Biochemist: The target is the HK97 family phage prohead protease from Pseudoruminococcus massiliensis: MRILQIEIRSSNEAVISGYVNAVERDSRIMPKGKGATAVRSFVERVRAGTFDKAIKRGTPIELRFNHDKIIGDTTSNLELYEDNIGLYARAIISDTEVIEKAQRGELRGWSFGFISEGESWDKEGELDRRTLEDIDLKEVSILD

The starting minibinder is: DDDDDDIEVAISVSRDLEEGTAFGRLIVIKRLPDGGLLELSMTLFFDEVDDETVEEAREILEEKAEEMVERFAR

Structure prediction before any mutation:
């Protein structure tokens, strides 16, 4: 099943939806590069309710393409909510570049950009665990 | 100082065999000069858990990781 649900309505309108991220699901993080120090794996998750709190702040959250081009926001064409799976997005897209890529099957998924404003760290065995509890959700992106 | 770069990349693929789903996650973190962390996170979601699907997810996330790092470096 594809993580992007795409409905092409015309050359100037598409509906793109799907889950941006899950809540309460541990992700084992294995940093790719090495700095001057040893690289360690850690576990990260988003606490249930974190996205809902961010959305309910009422500040517009941007919709972007590739974390760059702004193609909307929550006051116009982007609907965001959290359910028991995670952060769900539904966007009505009028940007021609994004629609053409959607038609060619070139869109790969969702992502989000944020500033952490509240997190906790603990240990689960030998792994450090980061739990995101309060975020300033800046944007949600469709990626190619 | 020998600390990490300003940009960190992390990739994971996890499975939920009870639900029959898999999640791929890519995180790119940039440390801001004021001490804040700007994070970008991509998620791939599947309702299949076989090993071939998981390996394809990892390959896709590694490709996107390179692209996101280049964008942060600009």
């Amino acid at each position: 099943m594809r993580i992007l649900q795409i409905e092409i309505r015309s050359s100037n309108e598409a509906v793109i939806s799907g889950y941006v991220n899950a809540v309460e699901r541990d992700s084992r993080i294995m940093p790719k590069g090495k700095g001057a120090t040893a690289v360690r794996s850690f576990v990260e998750r988003v606490r249930a309710g974190t996205f809902d709190k961010a959305i309910k702040r009422g500040t517009p959250i941007e919709l972007r393409f590739n974390h760059d081009k702004i193609i909307g926001d929550t006051t116009s064409n982007l609907e965001l909510y959290e359910d028991n799976i995670g952060l769900y997005a539904r966007a009505i897209i009028s940007d021609t570049e994004v629609i053409e890529k959607a038609q060619r099957g070139e869109l790969r998924g969702w992502s989000f950009g944020f500033i952490s404003e509240g997190e906790s760290w603990d240990k689960e065995g030998e792994l450090d665990r980061r739990t995101l509890e309060d975020i300033d959700l800046k944007e949600v992106s469709i990626l190619d | 100082d020998d600390d990490d770069d300003d940009i960190e990349v992390a990739i994971s693929v996890s499975r939920d065999l009870e639900e029959g789903t898999a999640f791929g996650r890519l995180i790119v973190i940039k440390r801001l000069p004021d001490g804040g962390l700007l994070e970008l996170s991509m998620t791939l979601f599947f309702d299949e858990v076989d090993d071939e699907t998981v390996e394809e997810a990892r390959e896709i996330l590694e490709e996107k990781a390179e692209e996101m790092v280049e964008r942060f470096a600009r």

Structural biologist: All the structures and binding effects we discuss are computed predictions, not measurements.

Biochemist: What does S12->A do, in the binder's first strand?

Structural biologist: Predicted affinity is essentially unchanged, so the starting design remains the parent. The serine hydrogen-bonds to the backbone of target R28 and rests against R28 and I29. Alanine lacks that hydroxyl, but this candidate's placement is uncertain, so its contacts cannot explain the result.

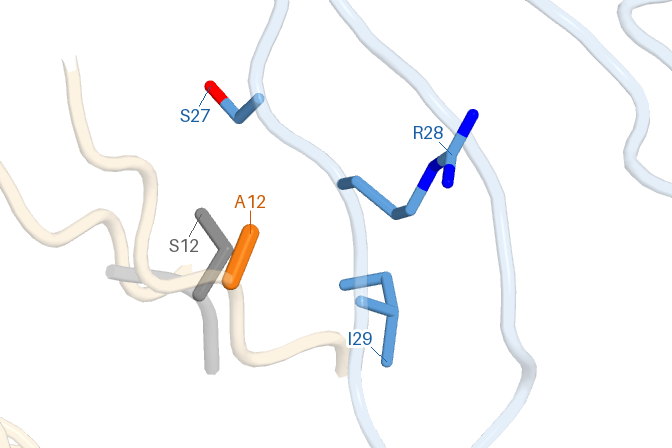
S12->A near target S27, R28 and I29, with the old side chain gray, the new one orange and target residues blue. In every panel, a dashed line is a polar contact in that particular model; the text follows the consensus of the predictions, so the two can differ.

Biochemist: And F45->V, in the third strand?

Structural biologist: Predicted affinity increases, and this becomes the parent. Phenylalanine lies against target M1, whereas valine meets target I3. The binder also shifts: its L44 gains contact with target R108, while its E63 loses a salt bridge there and its E67 leaves the like-charged target D144. The compact, strand-favoring valine may allow better seating.

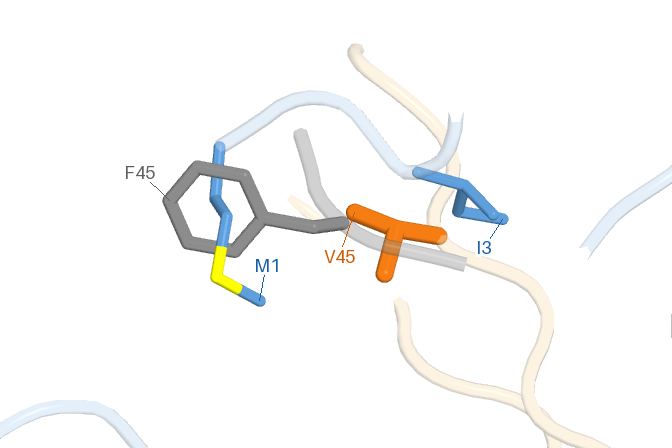
F45->V with target M1 and I3.

Biochemist: What about E39->Q, in that same strand?

Structural biologist: It increases predicted affinity and is carried forward. Glutamate forms a salt bridge with target R130 but sits near the negative target E44. Neutral glutamine hydrogen-bonds to both, keeping the backbone pairing and packing with target F114. Relief of repulsion probably outweighs the lost salt bridge.

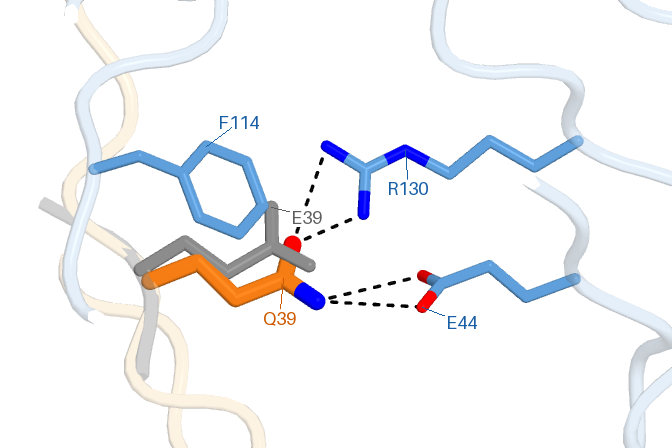
E39->Q among target E44, F114 and R130.

Biochemist: Suppose that position then changes again, Q39->M?

Structural biologist: Predicted affinity decreases sharply, so glutamine stays. Methionine is similar in length but cannot replace the amide's hydrogen bonds to target E44 and R130. No reliable binding arrangement emerges, so I can only infer that this spot needs polarity as well as neutrality.

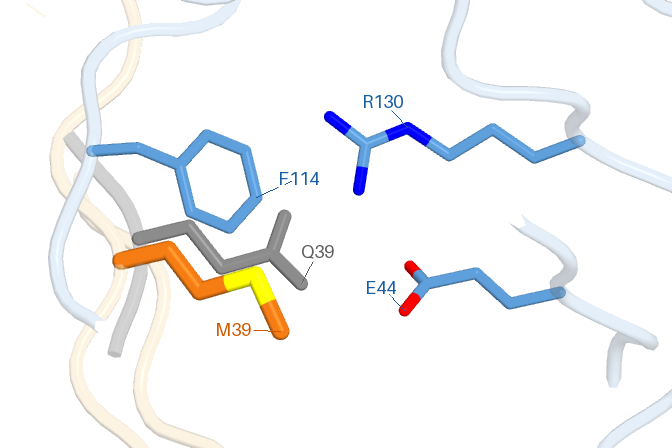
Q39->M laid onto the parent's pose, with target E44, F114 and R130.

Biochemist: How does L44->H fare, further along the third strand?

Structural biologist: Predicted affinity holds about level, and the parent is unchanged. Histidine lies against target R108 and L143, as leucine does, so its ring may cover similar surface. Elsewhere, binder R25 gains a hydrogen bond to target S27 and binder L32 meets target I115, without evident benefit.

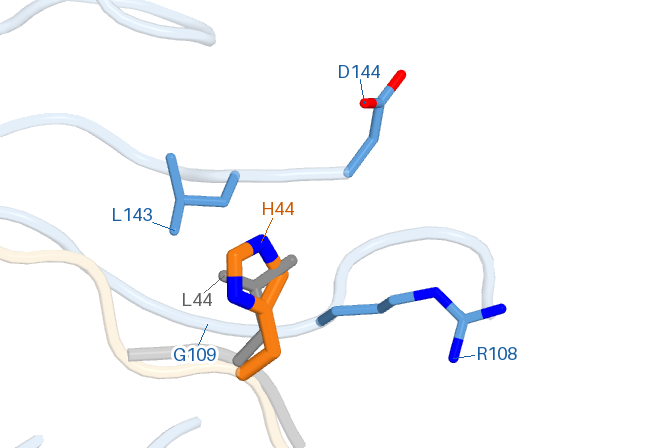
L44->H beside target R108, G109, L143 and D144.

Biochemist: What happens with A10->M in the first strand and F46->V in the third, together?

Structural biologist: The pair decreases predicted affinity and is dropped. Methionine extends alanine's contact with target I29 to P31 and F42, while valine gives up phenylalanine's light touch on target R108. Backbone hydrogen bonds disappear between binder I11 and target M30, and between binder T43 and target W110. Weakened strand pairing may outweigh the added packing, but neither substitution can be blamed individually.

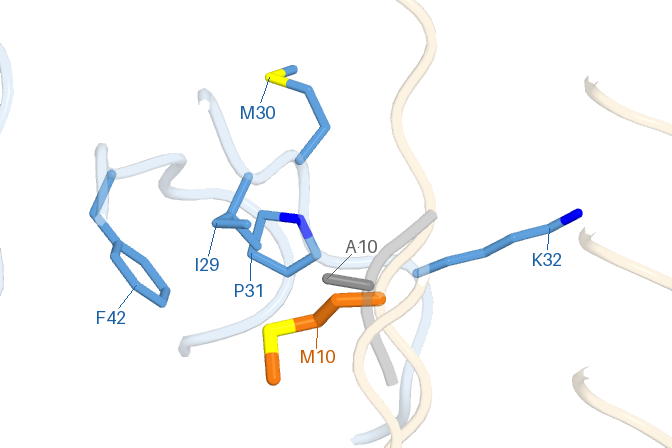
A10->M with target I29, M30, P31, K32 and F42.

Biochemist: And L32->Q, in the second strand?

Structural biologist: There is little change in predicted affinity, and we keep the parent. Leucine only grazes target I115, and glutamine finds no lasting partner. Some polar contacts are lost elsewhere and another forms, but the position itself seems peripheral.

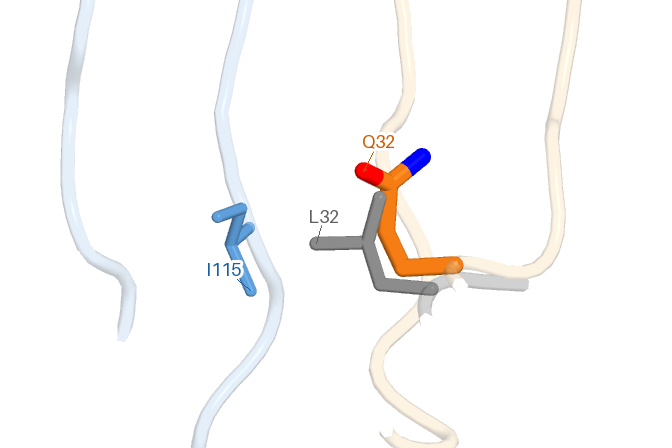
L32->Q near target I115.

Biochemist: What about the same exchange in the third strand, L38->Q?

Structural biologist: Here predicted affinity decreases greatly, so leucine is retained. It brushes target F114 and I115, while glutamine brushes only F114. That small difference does not explain so large a loss. Leucine might support the binder's own strand, but that is conjecture.

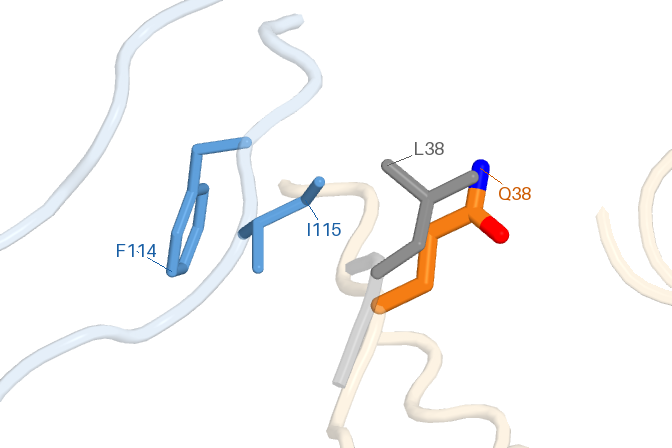
L38->Q beside target F114 and I115.

Biochemist: What comes of S41->N, in the middle of that strand?

Structural biologist: An increase in predicted affinity makes this the new parent. Asparagine preserves serine's backbone hydrogen bonds with target S111 and F112 and its packing against F112. It also reaches target F114 and hydrogen-bonds to target E44, which loses its salt bridge with binder R25. The longer amide seems suited to this mix of aromatic and acidic neighbors.

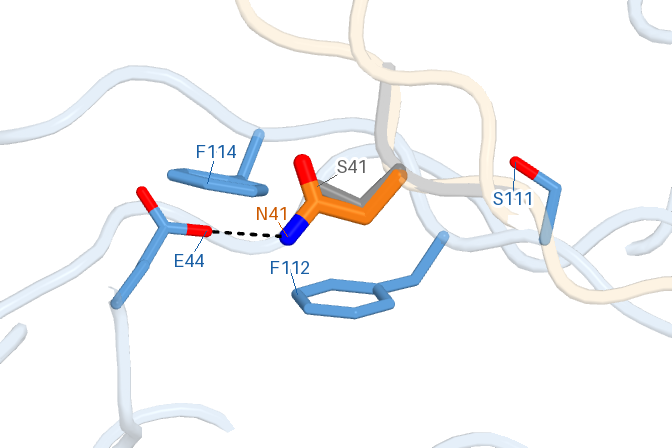
S41->N among target E44, S111, F112 and F114.

Biochemist: And its neighbor, M42->S?

Structural biologist: Predicted affinity stays roughly where it is, so the candidate is not adopted. Methionine touches target H67, S111 and L143. Serine keeps only S111 but hydrogen-bonds to it, which may compensate for the lost nonpolar contact.

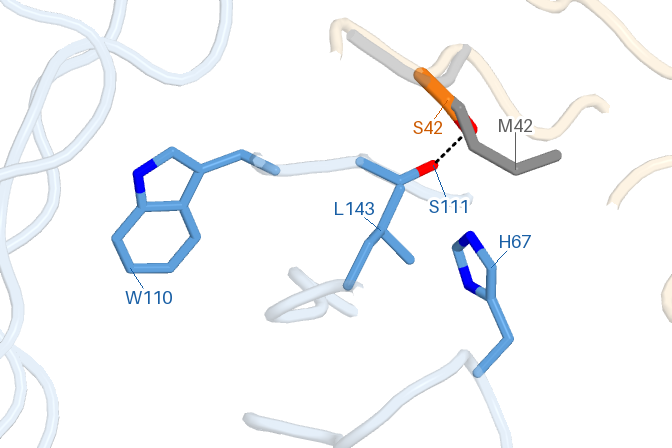
M42->S with target H67, W110, S111 and L143.

Biochemist: In the binder's helix, what does K64->E do?

Structural biologist: The charge reversal decreases predicted affinity, and lysine stays. Lysine forms a salt bridge with target D144 and hydrogen-bonds to its backbone. Glutamate holds no persistent contact, as one would expect of an acid facing another acid. Binder N41 also loses its bond to target S111, and binder R71 its contact with target D68.

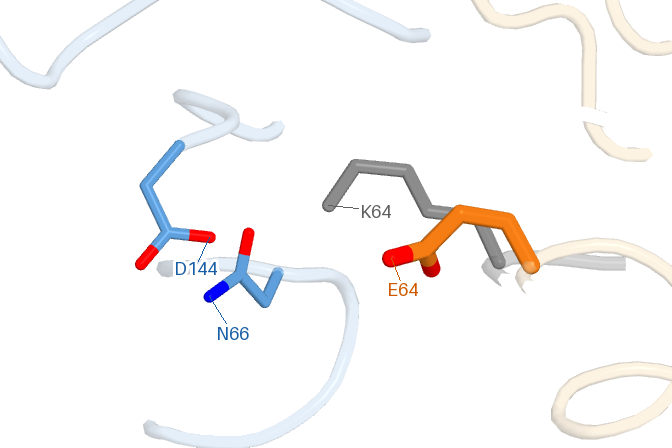
K64->E near target N66 and D144.

Biochemist: And R71->F, near the end of that helix?

Structural biologist: Predicted affinity decreases, leaving the parent in place. Arginine donates a hydrogen bond to the backbone of target N66 and lies against target D68. Phenylalanine cannot donate that bond and merely skims target R64, H67 and D68. This polar patch appears to suit arginine better than an aromatic ring.

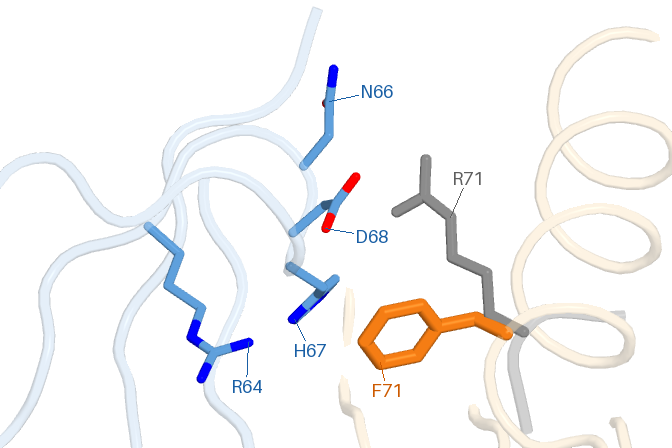
R71->F with target R64, N66, H67 and D68.

Biochemist: How about L37->I with L44->A, both in the third strand?

Structural biologist: Together they decrease predicted affinity, so neither is kept. Isoleucine maintains leucine's backbone pairing with target S116 and adds packing there. Alanine loses the close contact with target R108 and L143, only grazing R108 and G109, and binder N41 loses its bond to target S111. Shortening residue 44 is a plausible cause, though this candidate does not isolate it.

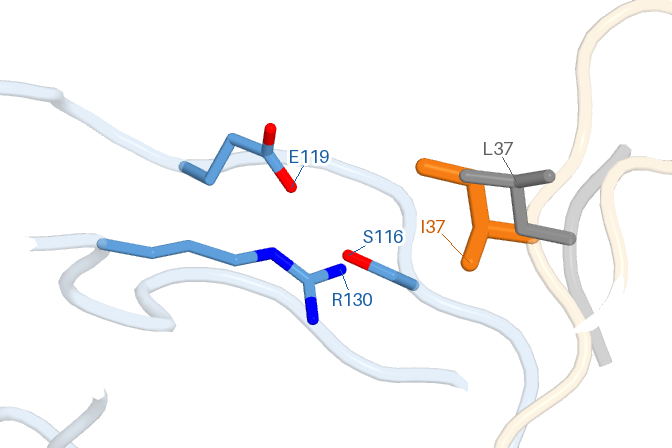
L37->I near target S116, E119 and R130.

Biochemist: What does L40->Q do alongside L44->R in that strand?

Structural biologist: This candidate decreases predicted affinity and is set aside. Glutamine keeps leucine's contact with target H67 and adds hydrogen bonds to target S111, E139 and the F112 backbone. Arginine, however, loses target L143 and brings positive charge next to target R108, which binder F46 no longer contacts. Repulsion may outweigh the new bonds, but the two effects are entangled.

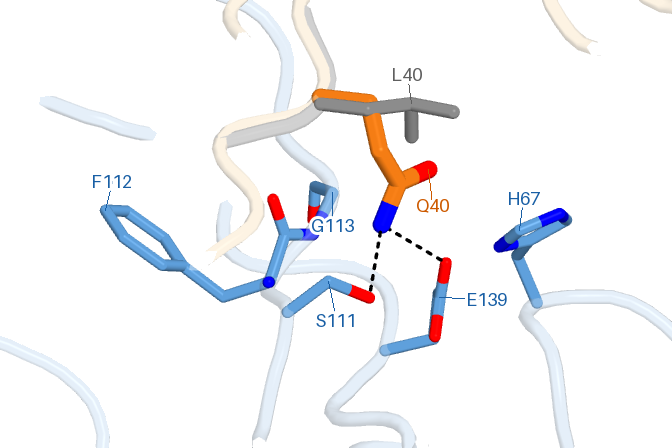
L40->Q among target H67, S111, F112, G113 and E139.

Biochemist: And L44->H on the present parent, which carries N41?

Structural biologist: This time predicted affinity decreases, so leucine remains. Histidine again contacts target R108 and L143, but binder A10 loses target I29, and binder L37 loses its backbone pairing with target S116. The local contacts do not explain the difference from before; tolerance of histidine may depend on the surrounding sequence.

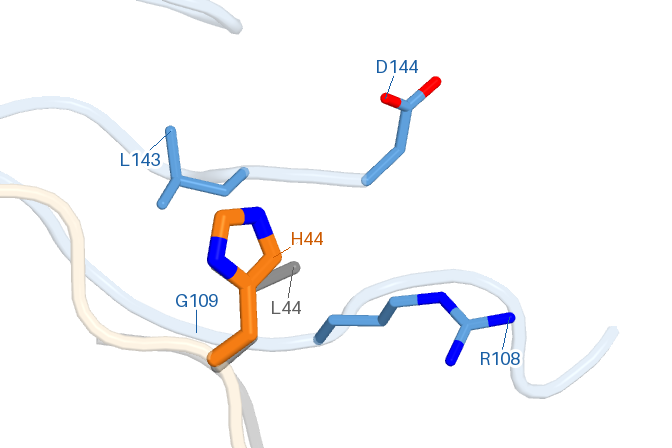
L44->H with target R108, G109, L143 and D144.

Biochemist: What about L40->T combined with M42->S, in the third strand?

Structural biologist: Predicted affinity increases, and both are carried forward. Threonine retains leucine's contact with target H67. Serine again trades methionine's packing for a hydrogen bond to target S111, while binder R71 loses its bond to target N66. Because M42->S alone makes little difference on this parent, L40->T probably contributes, by itself or through the combination. Its strand preference could help, though the contacts give no clear reason.

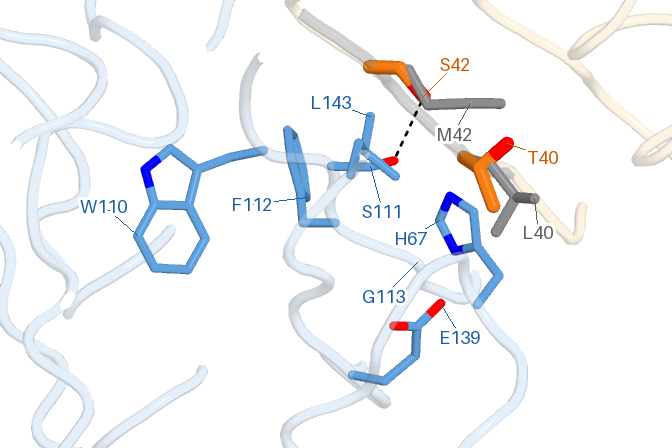
L40->T and M42->S with target H67, W110, S111, F112, G113, E139 and L143.

Biochemist: Which design comes out best overall?

Structural biologist: That last candidate, which carries E39->Q, L40->T, S41->N, M42->S and F45->V. Its predicted affinity is far above the starting design's, and its interface is modelled with confidence. Its sequence is: DDDDDDIEVAISVSRDLEEGTAFGRLIVIKRLPDGGLLQTNSTLVFDEVDDETVEEAREILEEKAEEMVERFAR

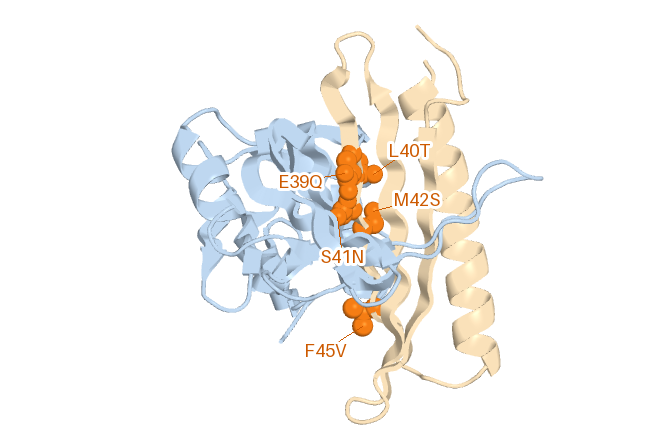
The final complex, with the target pale blue, the binder pale orange and side chains that differ from the start as orange spheres.

Biochemist: So what does this target want from a binder?

Structural biologist: The predictions favor an interface built on strand pairing, with the backbones of binder L37, Q39, N41, T43 and V45 bonded to target S116, F114, F112, W110 and R108, respectively. They favor neutral amides at binder positions 39 and 41, facing target E44, with Q39 also reaching target R130. Small polar residues at 40 and 42 work together beside target H67 and S111. Binder position 44 suits leucine against target R108 and L143, and 45 suits a compact valine against target I3. In the helix, positive K64 and R71 complement target D144 and D68.

They disfavor glutamate or methionine at binder position 39, glutamine at 38, glutamate at 64 and phenylalanine at 71. Replacing binder L44 brings no predicted gain, although the evidence against alanine and arginine comes only from paired substitutions. Extra side-chain contacts appear to be a poor trade when backbone pairing is lost or like charges are brought together.